Q: The target is a putative Se/S carrier protein-like domain-containing protein from Eubacteriales, possibly just one domain, and the binder is a 91-residue minibinder.

Target sequence: MKNYYILFANYTEGLLLHDLLKANGHKARISPTPRTIQGSVPCGMSLLVKEEDIEGVKACIEENKAVYHDIVETECLIKSDRNKFC

Starting design: SSSSRKEVIALIKLFLAYIEEVEEDDEDEEEFIEDLIEMAENLAERLPPKDAKALRKAIKEFKGKKKKEVIKIAKEILKAILKEEIEALLN

A model of the two together, with the target as the first chain:
């Protein structure tokens, strides 16, 4: 199973995209960015999107020309309900 | 600067939204509190010194408390900081 993290260059980008996706009924959850993904990105918050939701989210982003830094695919390493790294 | 303050406001709003989203989750209480502390410490590193000091003091109050009480404390301090930052932006 794969999860997707949408990363932001700044918090204003994150807030705008979060509000856009919520307004359009897309499932994207505010999540701490895993340290293995964050790298040099200054924003420690990201949007977590499940595999079944990512195509709809990408389409919404493209249609609205929303701004983000990157979308990073991750493999879920822990199967718990509250996976900090997935 | 006005740009820097707008980013602080956006960050606080995101954190408040995060709290509201996880408030409804049926997750392990210990794991919830650990995640909230980690997010709050990350936030404090990016806040102006006065706001960071206030937030860190509130974080110390999270230990030994229940999920519901921790959420109340976190919301109260974040809303207070948000109000102060918005008023400063408008002035």
């Amino acid at each position: 199973m794969k999860n997707y993290y949408i990363l932001f260059a700044n918090y204003t980008e994150g807030l705008l995209l979060h509000d856009l996706l919520k307004a359009n009924g897309h499932k994207a959850r505010i999540s701490p960015t895993p340290r293995t993904i964050q790298g040099s990105v200054p924003c420690g918050m990201s949007l977590l999107v499940k595999e079944e939701d990512i195509e709809g989210v990408k389409a919404c982003i493209e249609e609205n020309k929303a701004v983000y830094h990157d979308i990073v695919e991750t493999e879920c390493l822990i199967k718990s309900d509250r996976n900090k790294f997935c | 600067s006005s740009s820097s303050r707008k980013e602080v406001i956006a960050l606080i709003k995101l954190f408040l939204a995060y709290i509201e989203e996880v408030e409804e989750d049926d997750e392990d209480e210990e794991e919830f509190i650990e995640d909230l502390i980690e997010m709050a410490e990350n936030l404090a590193e990016r806040l102006p010194p006065k706001d960071a000091k206030a937030l860190r003091k509130a974080i110390k109050e999270f230990k030994g408390k229940k999920k519901k009480e921790v959420i109340k404390i976190a919301k109260e301090i974040l809303k207070a900081i948000l109000k102060e930052e918005i008023e400063a932006l408008l002035n």

How does the binder sit?

A: All structures and binding effects here are predictions from computer models, not measurements. On the binder's first helix, Glu7 hydrogen-bonds to target Tyr11 and Thr12, Leu14 nestles among target Tyr11, Gly14, Leu15, Ile30 and Met45, and Glu21 hydrogen-bonds to target His18 and Ile30. Loop residue Asp25 pairs with target Arg29, and Met39 on the second helix rests against target Pro32 and Met45. Each trial modifies the incumbent, the best design so far.

Q: What do Leu14Lys and Ala17Lys do in the first helix?

A: They are predicted to destabilize the complex severely, and no reliable binding arrangement emerges. Leu14 fills a largely hydrophobic patch, while Ala17 only grazes target His18 and Ile30. Burying lysine's charge is probably costly, though either swap could be responsible.

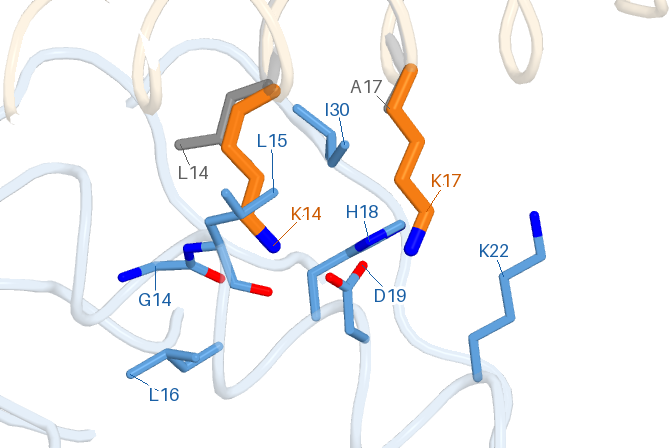
Leu14Lys and Ala17Lys overlaid on the earlier pose near target Leu15, His18 and Ile30, with old side chains gray, new ones orange and target residues blue. Here and below, any dashes link polar atoms that lie close in one sampled model; the text follows the consensus of the predictions, so the two can differ.

Q: And Ala10Phe with Asp25Gln?

A: The predicted effect is strongly negative, with the binder's placement left uncertain. Ala10 lies against target Tyr11 and Leu15, where a phenyl ring may not fit. Neutral glutamine also cannot keep Asp25's salt bridge to target Arg29.

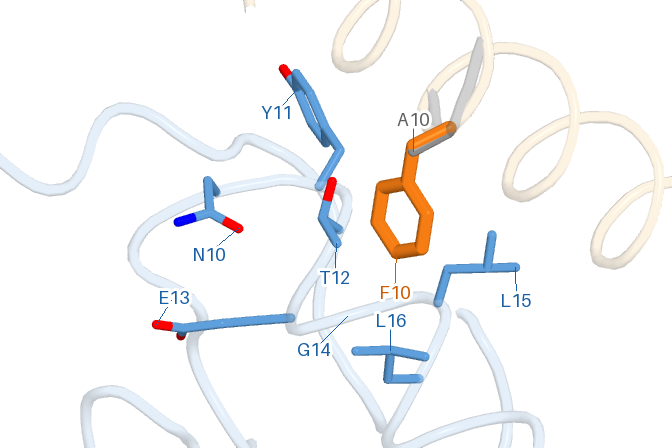
Ala10Phe overlaid on the earlier pose near target Tyr11, Thr12 and Leu15.

Q: What about Leu11Pro, Glu27Ile and Glu34Asp?

A: Together they are predicted to destabilize the complex greatly. Pro11 still touches target Tyr11, but Glu7 loses its contacts with target Asn10 and Tyr11. In the loop, Ile27 gives up Glu27's contact with target Arg82, while position 34 has no steady partner either way. Proline distorting the first helix is a plausible but unisolated cause.

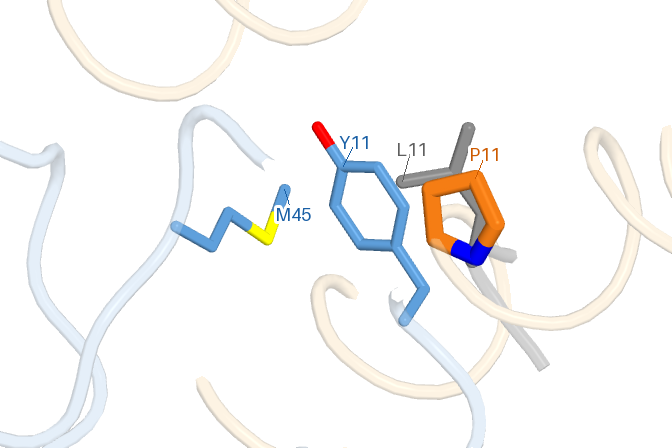
Leu11Pro beside target Tyr11 and Met45.

Q: How do Glu7Ala, Ala17Met and Glu31Gln fare?

A: Their predicted effect is heavily negative, and no dependable pose results. Alanine cannot make Glu7's side-chain hydrogen bonds, methionine adds bulk near target His18 and Ile30, and the second helix loses Glu31's charge beside target Arg82 and Lys84. Any of these could contribute.

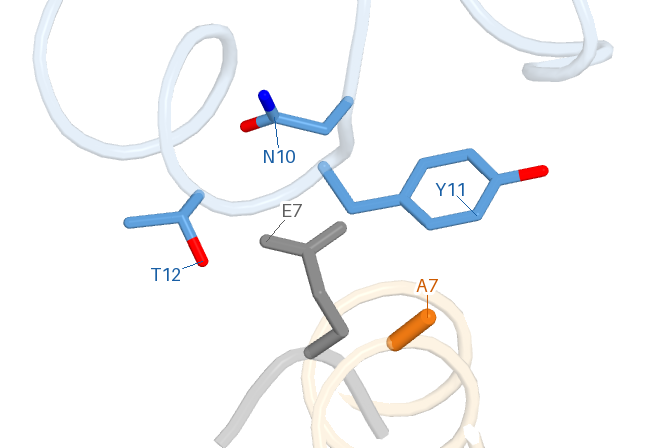
Glu7Ala beside target Asn10, Tyr11 and Thr12.

Q: What happens with Glu34Leu alone?

A: It is predicted to stabilize the complex and gives a new incumbent. Neither side chain steadily touches the target, so contacts do not explain the gain. Leucine may support the binder's second helix.

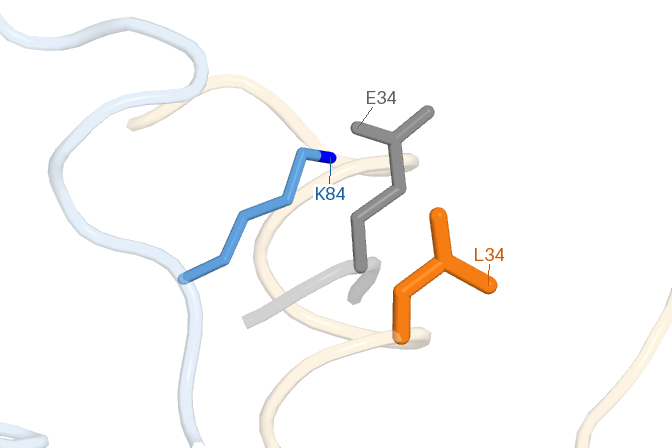
Glu34Leu with target Lys84.

Q: And Glu38Tyr with Met39Phe, further along that helix?

A: The predicted effect is positive, and both are carried forward. Tyr38 trades a salt bridge with target Arg35 for contact with target Gly44, whose lack of a side chain can let a ring lie close. Phe39 keeps methionine's partners, target Pro32 and Met45, perhaps covering them more snugly. The credit belongs to the pair.

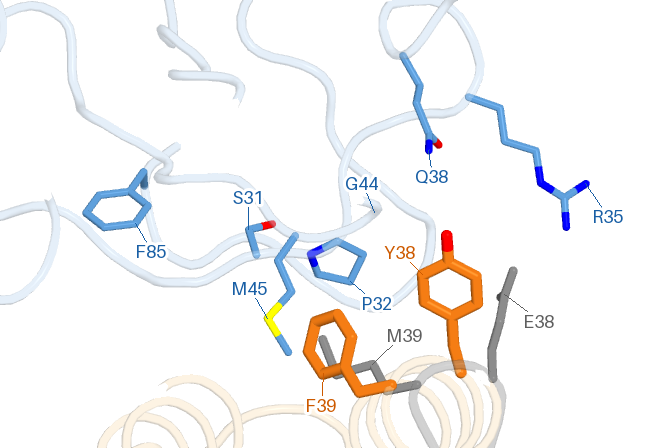
Met39Phe and Glu38Tyr near target Pro32, Arg35, Gly44 and Met45.

Q: What comes of Glu7Ile and Phe39Ile?

A: A large destabilization is predicted, and the binder shifts. Ile7 touches target Tyr11 but loses the hydrogen bonds there and at target Thr12. Ile39 keeps target Pro32 but exchanges target Met45 for Phe85, while Ala10 slips off target Thr12 and Leu15. Disturbing an anchor on each helix may explain the movement.

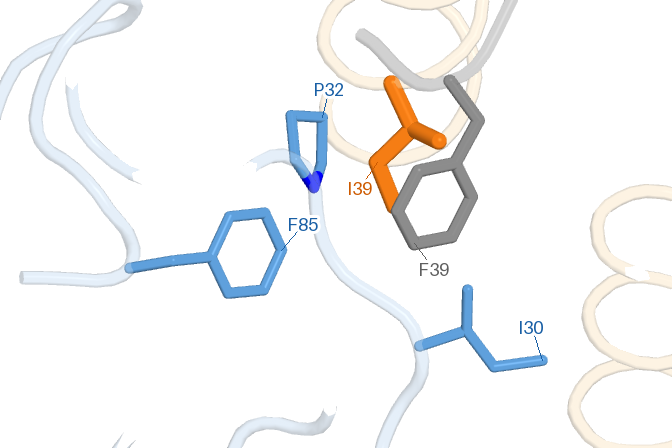
Phe39Ile near target Ile30, Pro32 and Phe85, with the old binder overlaid on the new pose.

Q: What about Leu11Gln and Asp28Ser?

A: The predicted effect is neutral, so the incumbent stays. Gln11 keeps leucine's contact with target Tyr11 and adds a hydrogen bond to it, as does binder Asn42. Loop position 28 has no steady contact before or after. The new bonds may merely replace ones to water.

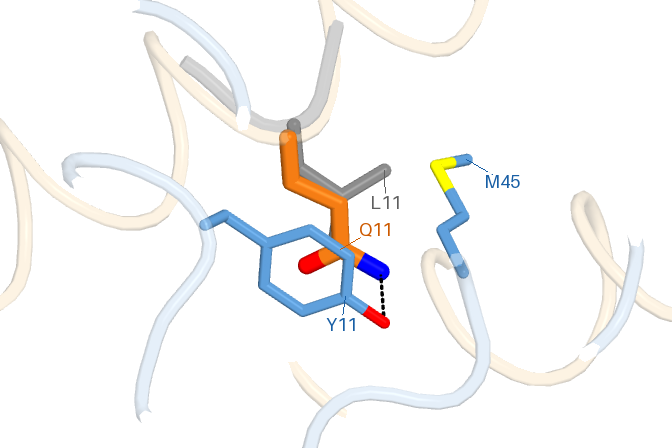
Leu11Gln beside target Tyr11 and Met45.

Q: And Lys6Ser with Phe39Tyr?

A: This pair is predicted to destabilize the complex. Position 6, in the first helix, only brushes target Thr12 either way. Tyr39 still meets target Pro32 and Met45, but Tyr38 loses target Gly44. The added hydroxyl may sit poorly in this nonpolar spot, though its effect is not isolated.

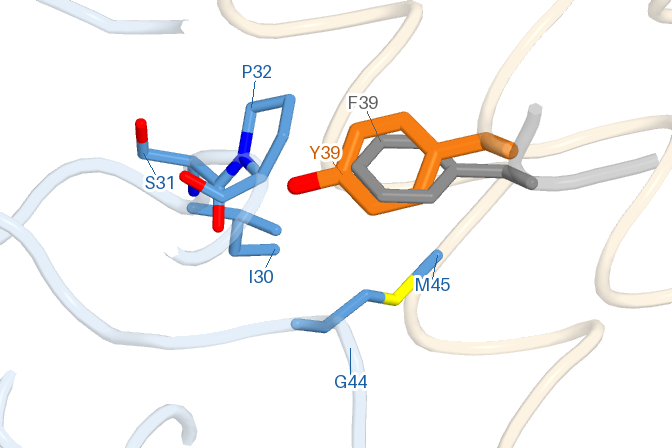
Phe39Tyr near target Pro32, Gly44 and Met45.

Q: What does Asn42Glu do in the second helix?

A: Predicted stability is about unchanged, and the swap is not kept. Asparagine only skims target Tyr11, whereas the longer glutamate hydrogen-bonds to it and to the backbone of target Gly44. The cost of pulling a charge from water may offset those bonds.

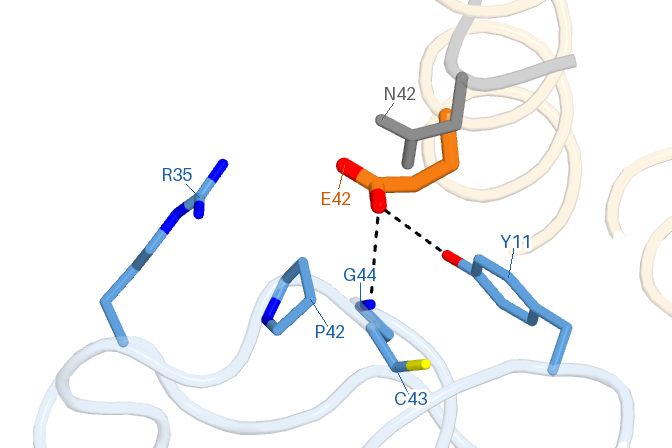
Asn42Glu near target Tyr11, Cys43 and Gly44.

Q: How about Glu21Met, Tyr38Thr and Phe39Tyr?

A: The predicted effect is negative. Met21 lies against target Arg29 and Ile30 but lacks glutamate's hydrogen bonds to target His18 and Ile30. The smaller Thr38 leaves target Gly44, and Tyr39 keeps target Pro32 but not Met45. With losses on both helices, no single swap can be blamed.

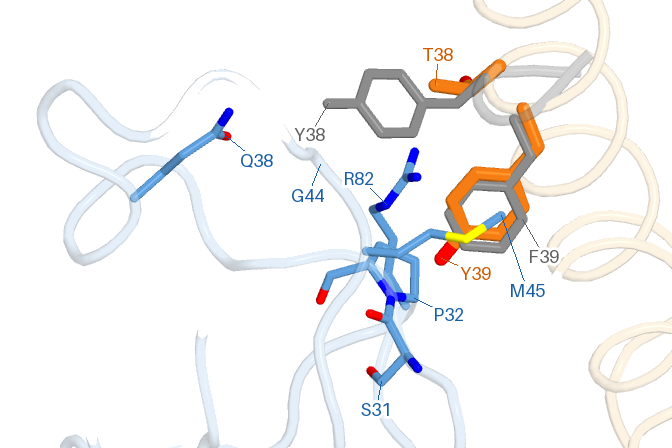
Phe39Tyr and Tyr38Thr near target Pro32, Gly44, Met45 and Arg82.

Q: And Glu7Asp, Tyr18Leu and Phe39Tyr?

A: They are predicted to destabilize the complex sharply, leaving no trustworthy pose. The swaps shorten the acid that bonds to target Tyr11 and Thr12, remove the first-helix ring resting on target Ile30, and add a hydroxyl near target Pro32 and Met45. Their separate effects are unclear.

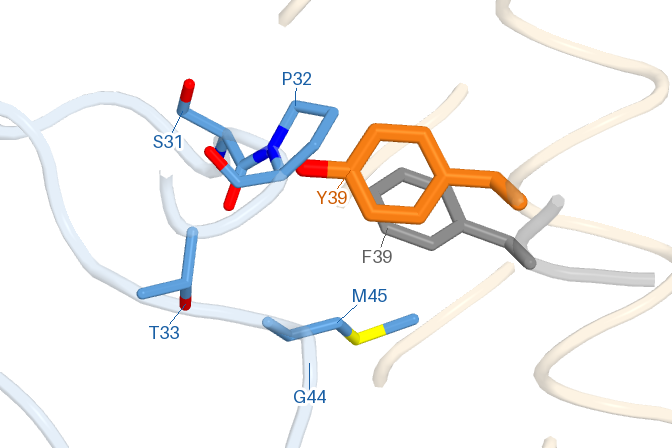
Phe39Tyr overlaid on the earlier pose near target Pro32, Gly44 and Met45.

Q: What does Asp25Tyr do in the loop?

A: Its predicted effect is neutral, and the incumbent stands. Asp25 forms salt bridges with target Arg29 and Lys84 in the incumbent, whereas tyrosine simply leans against that arginine. Binder Glu21 also leaves target Ile30 and pairs with target Lys22. The loop's salt bridges appear replaceable.

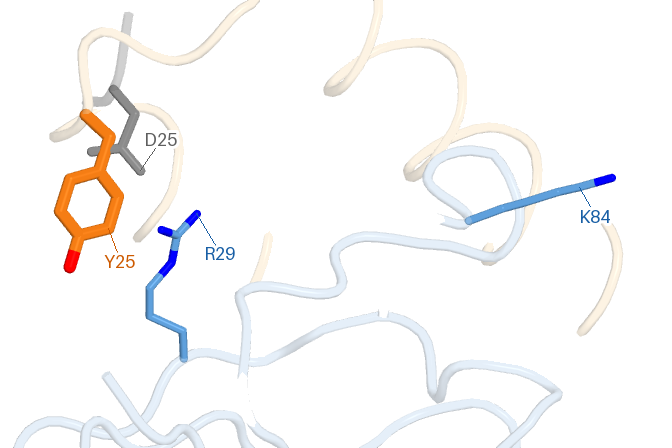
Asp25Tyr beside target Arg29 and Lys84.

Q: What about Leu11Gln, Glu27Val and Asn42Glu together?

A: The combination is predicted to stabilize the complex and becomes the incumbent. Gln11 stays against target Tyr11. Glu42 hydrogen-bonds to that tyrosine and the backbone of target Gly44, and touches target Cys43. Val27 gives up a salt bridge to target Lys84 and only grazes target Arg29. Since Gln11 and Glu42 each appeared in a neutral trial, the gain may come from Val27 or from the swaps acting jointly.

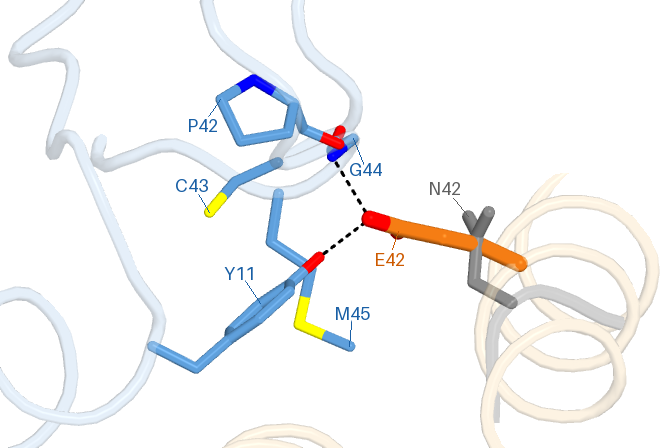
Asn42Glu near target Tyr11, Cys43, Gly44 and Met45.

Q: And Phe39Trp alone?

A: The predicted effect is strongly negative. Tryptophan keeps target Met45 but loses target Pro32, and Tyr38 comes away from target Gly44. The double ring is probably too bulky for a site that accommodates phenylalanine.

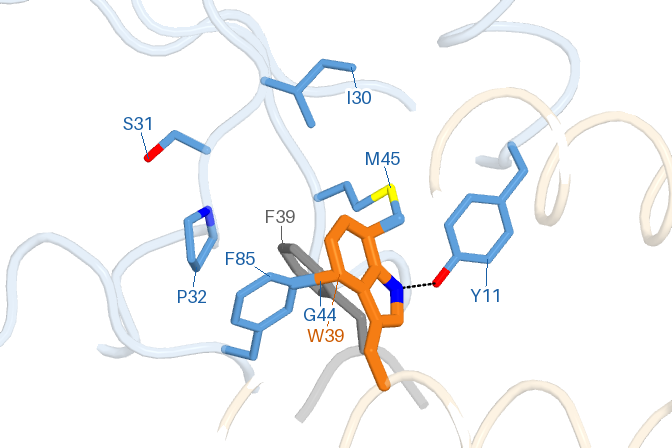
Phe39Trp near target Pro32, Gly44 and Met45.

Q: What happens with Glu7Asp and Asp25Glu?

A: No clear change in stability is predicted, so neither is kept. Asp7 preserves the hydrogen bonds to target Tyr11 and Thr12, and Glu25 preserves the salt bridge to target Arg29. Either acid seems to serve, suggesting that Asp7 alone does not explain the earlier loss alongside Leu18 and Tyr39.

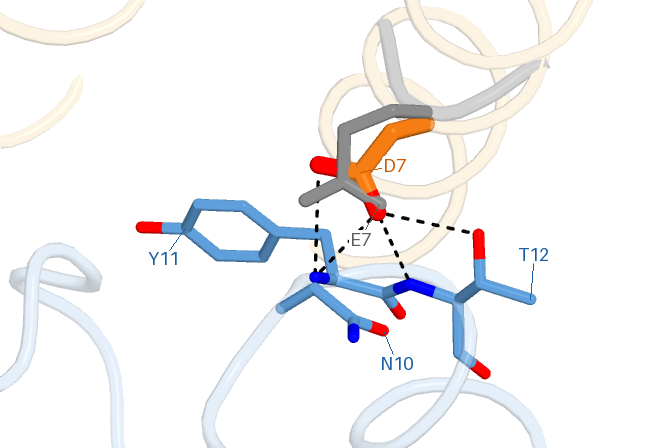
Glu7Asp beside target Asn10, Tyr11 and Thr12.

Q: How do Lys6Arg, Glu21Gln and Ile33Leu fare?

A: Their predicted effect is neutral, leaving the incumbent in place. Arg6, like lysine, hardly reaches target Thr12, and position 33 in the second helix has no steady contact. Gln21 loses the bond to target His18 but keeps the one to target Ile30's backbone and touches target Arg29, so a charge seems unnecessary there.

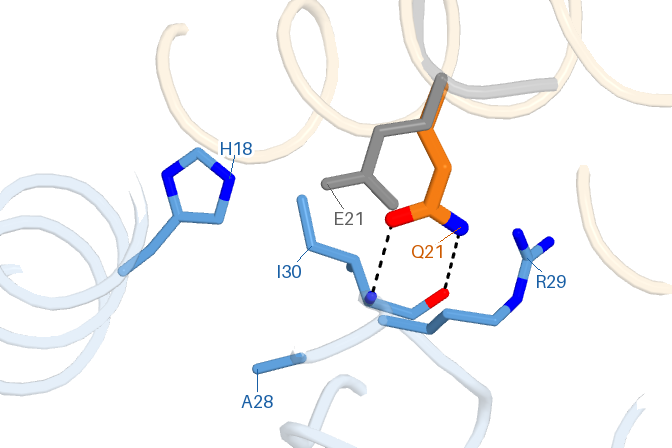
Glu21Gln near target His18, Arg29 and Ile30.

Q: Which design is best overall?

A: The one carrying Leu11Gln, Glu27Val, Glu34Leu, Glu38Tyr, Met39Phe and Asn42Glu. It is predicted to form a far more stable complex than the starting design, with a confidently modelled interface.

Final design: SSSSRKEVIAQIKLFLAYIEEVEEDDVDEEEFILDLIYFAEELAERLPPKDAKALRKAIKEFKGKKKKEVIKIAKEILKAILKEEIEALLN

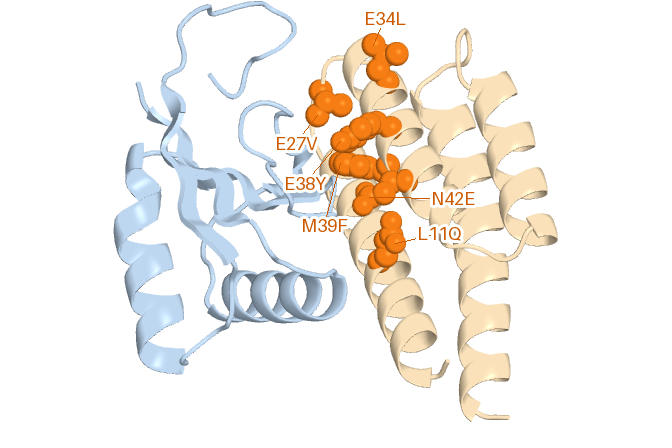
The final complex, with the target pale blue, the binder pale orange and side chains that differ from the start as orange spheres.

Q: What does this target want from a binder?

A: On the first helix, the predictions favor an acid at position 7 to bond with target Tyr11 and Thr12, a small residue at 10, and leucine at 14 against target Leu15, Ile30 and Met45. They also support keeping Tyr18 against target Ile30 and a hydrogen-bonding side chain at 21. Most of this evidence comes from grouped swaps.

On the second helix, they favor Phe39 against target Pro32 and Met45, paired with Tyr38 over target Gly44, plus leucine at 34 despite its lack of steady contact. Glu42, reaching target Tyr11 and Gly44, is favored in company with Gln11 and Val27. Loop position 25 is comparatively tolerant.

The clearest thing to avoid is tryptophan at 39. Designs with tyrosine or isoleucine there, a nonpolar residue at 7, phenylalanine at 10, proline at 11, lysine at 14 or a long side chain at 17 are also predicted to bind less well, though none of those swaps is tested alone.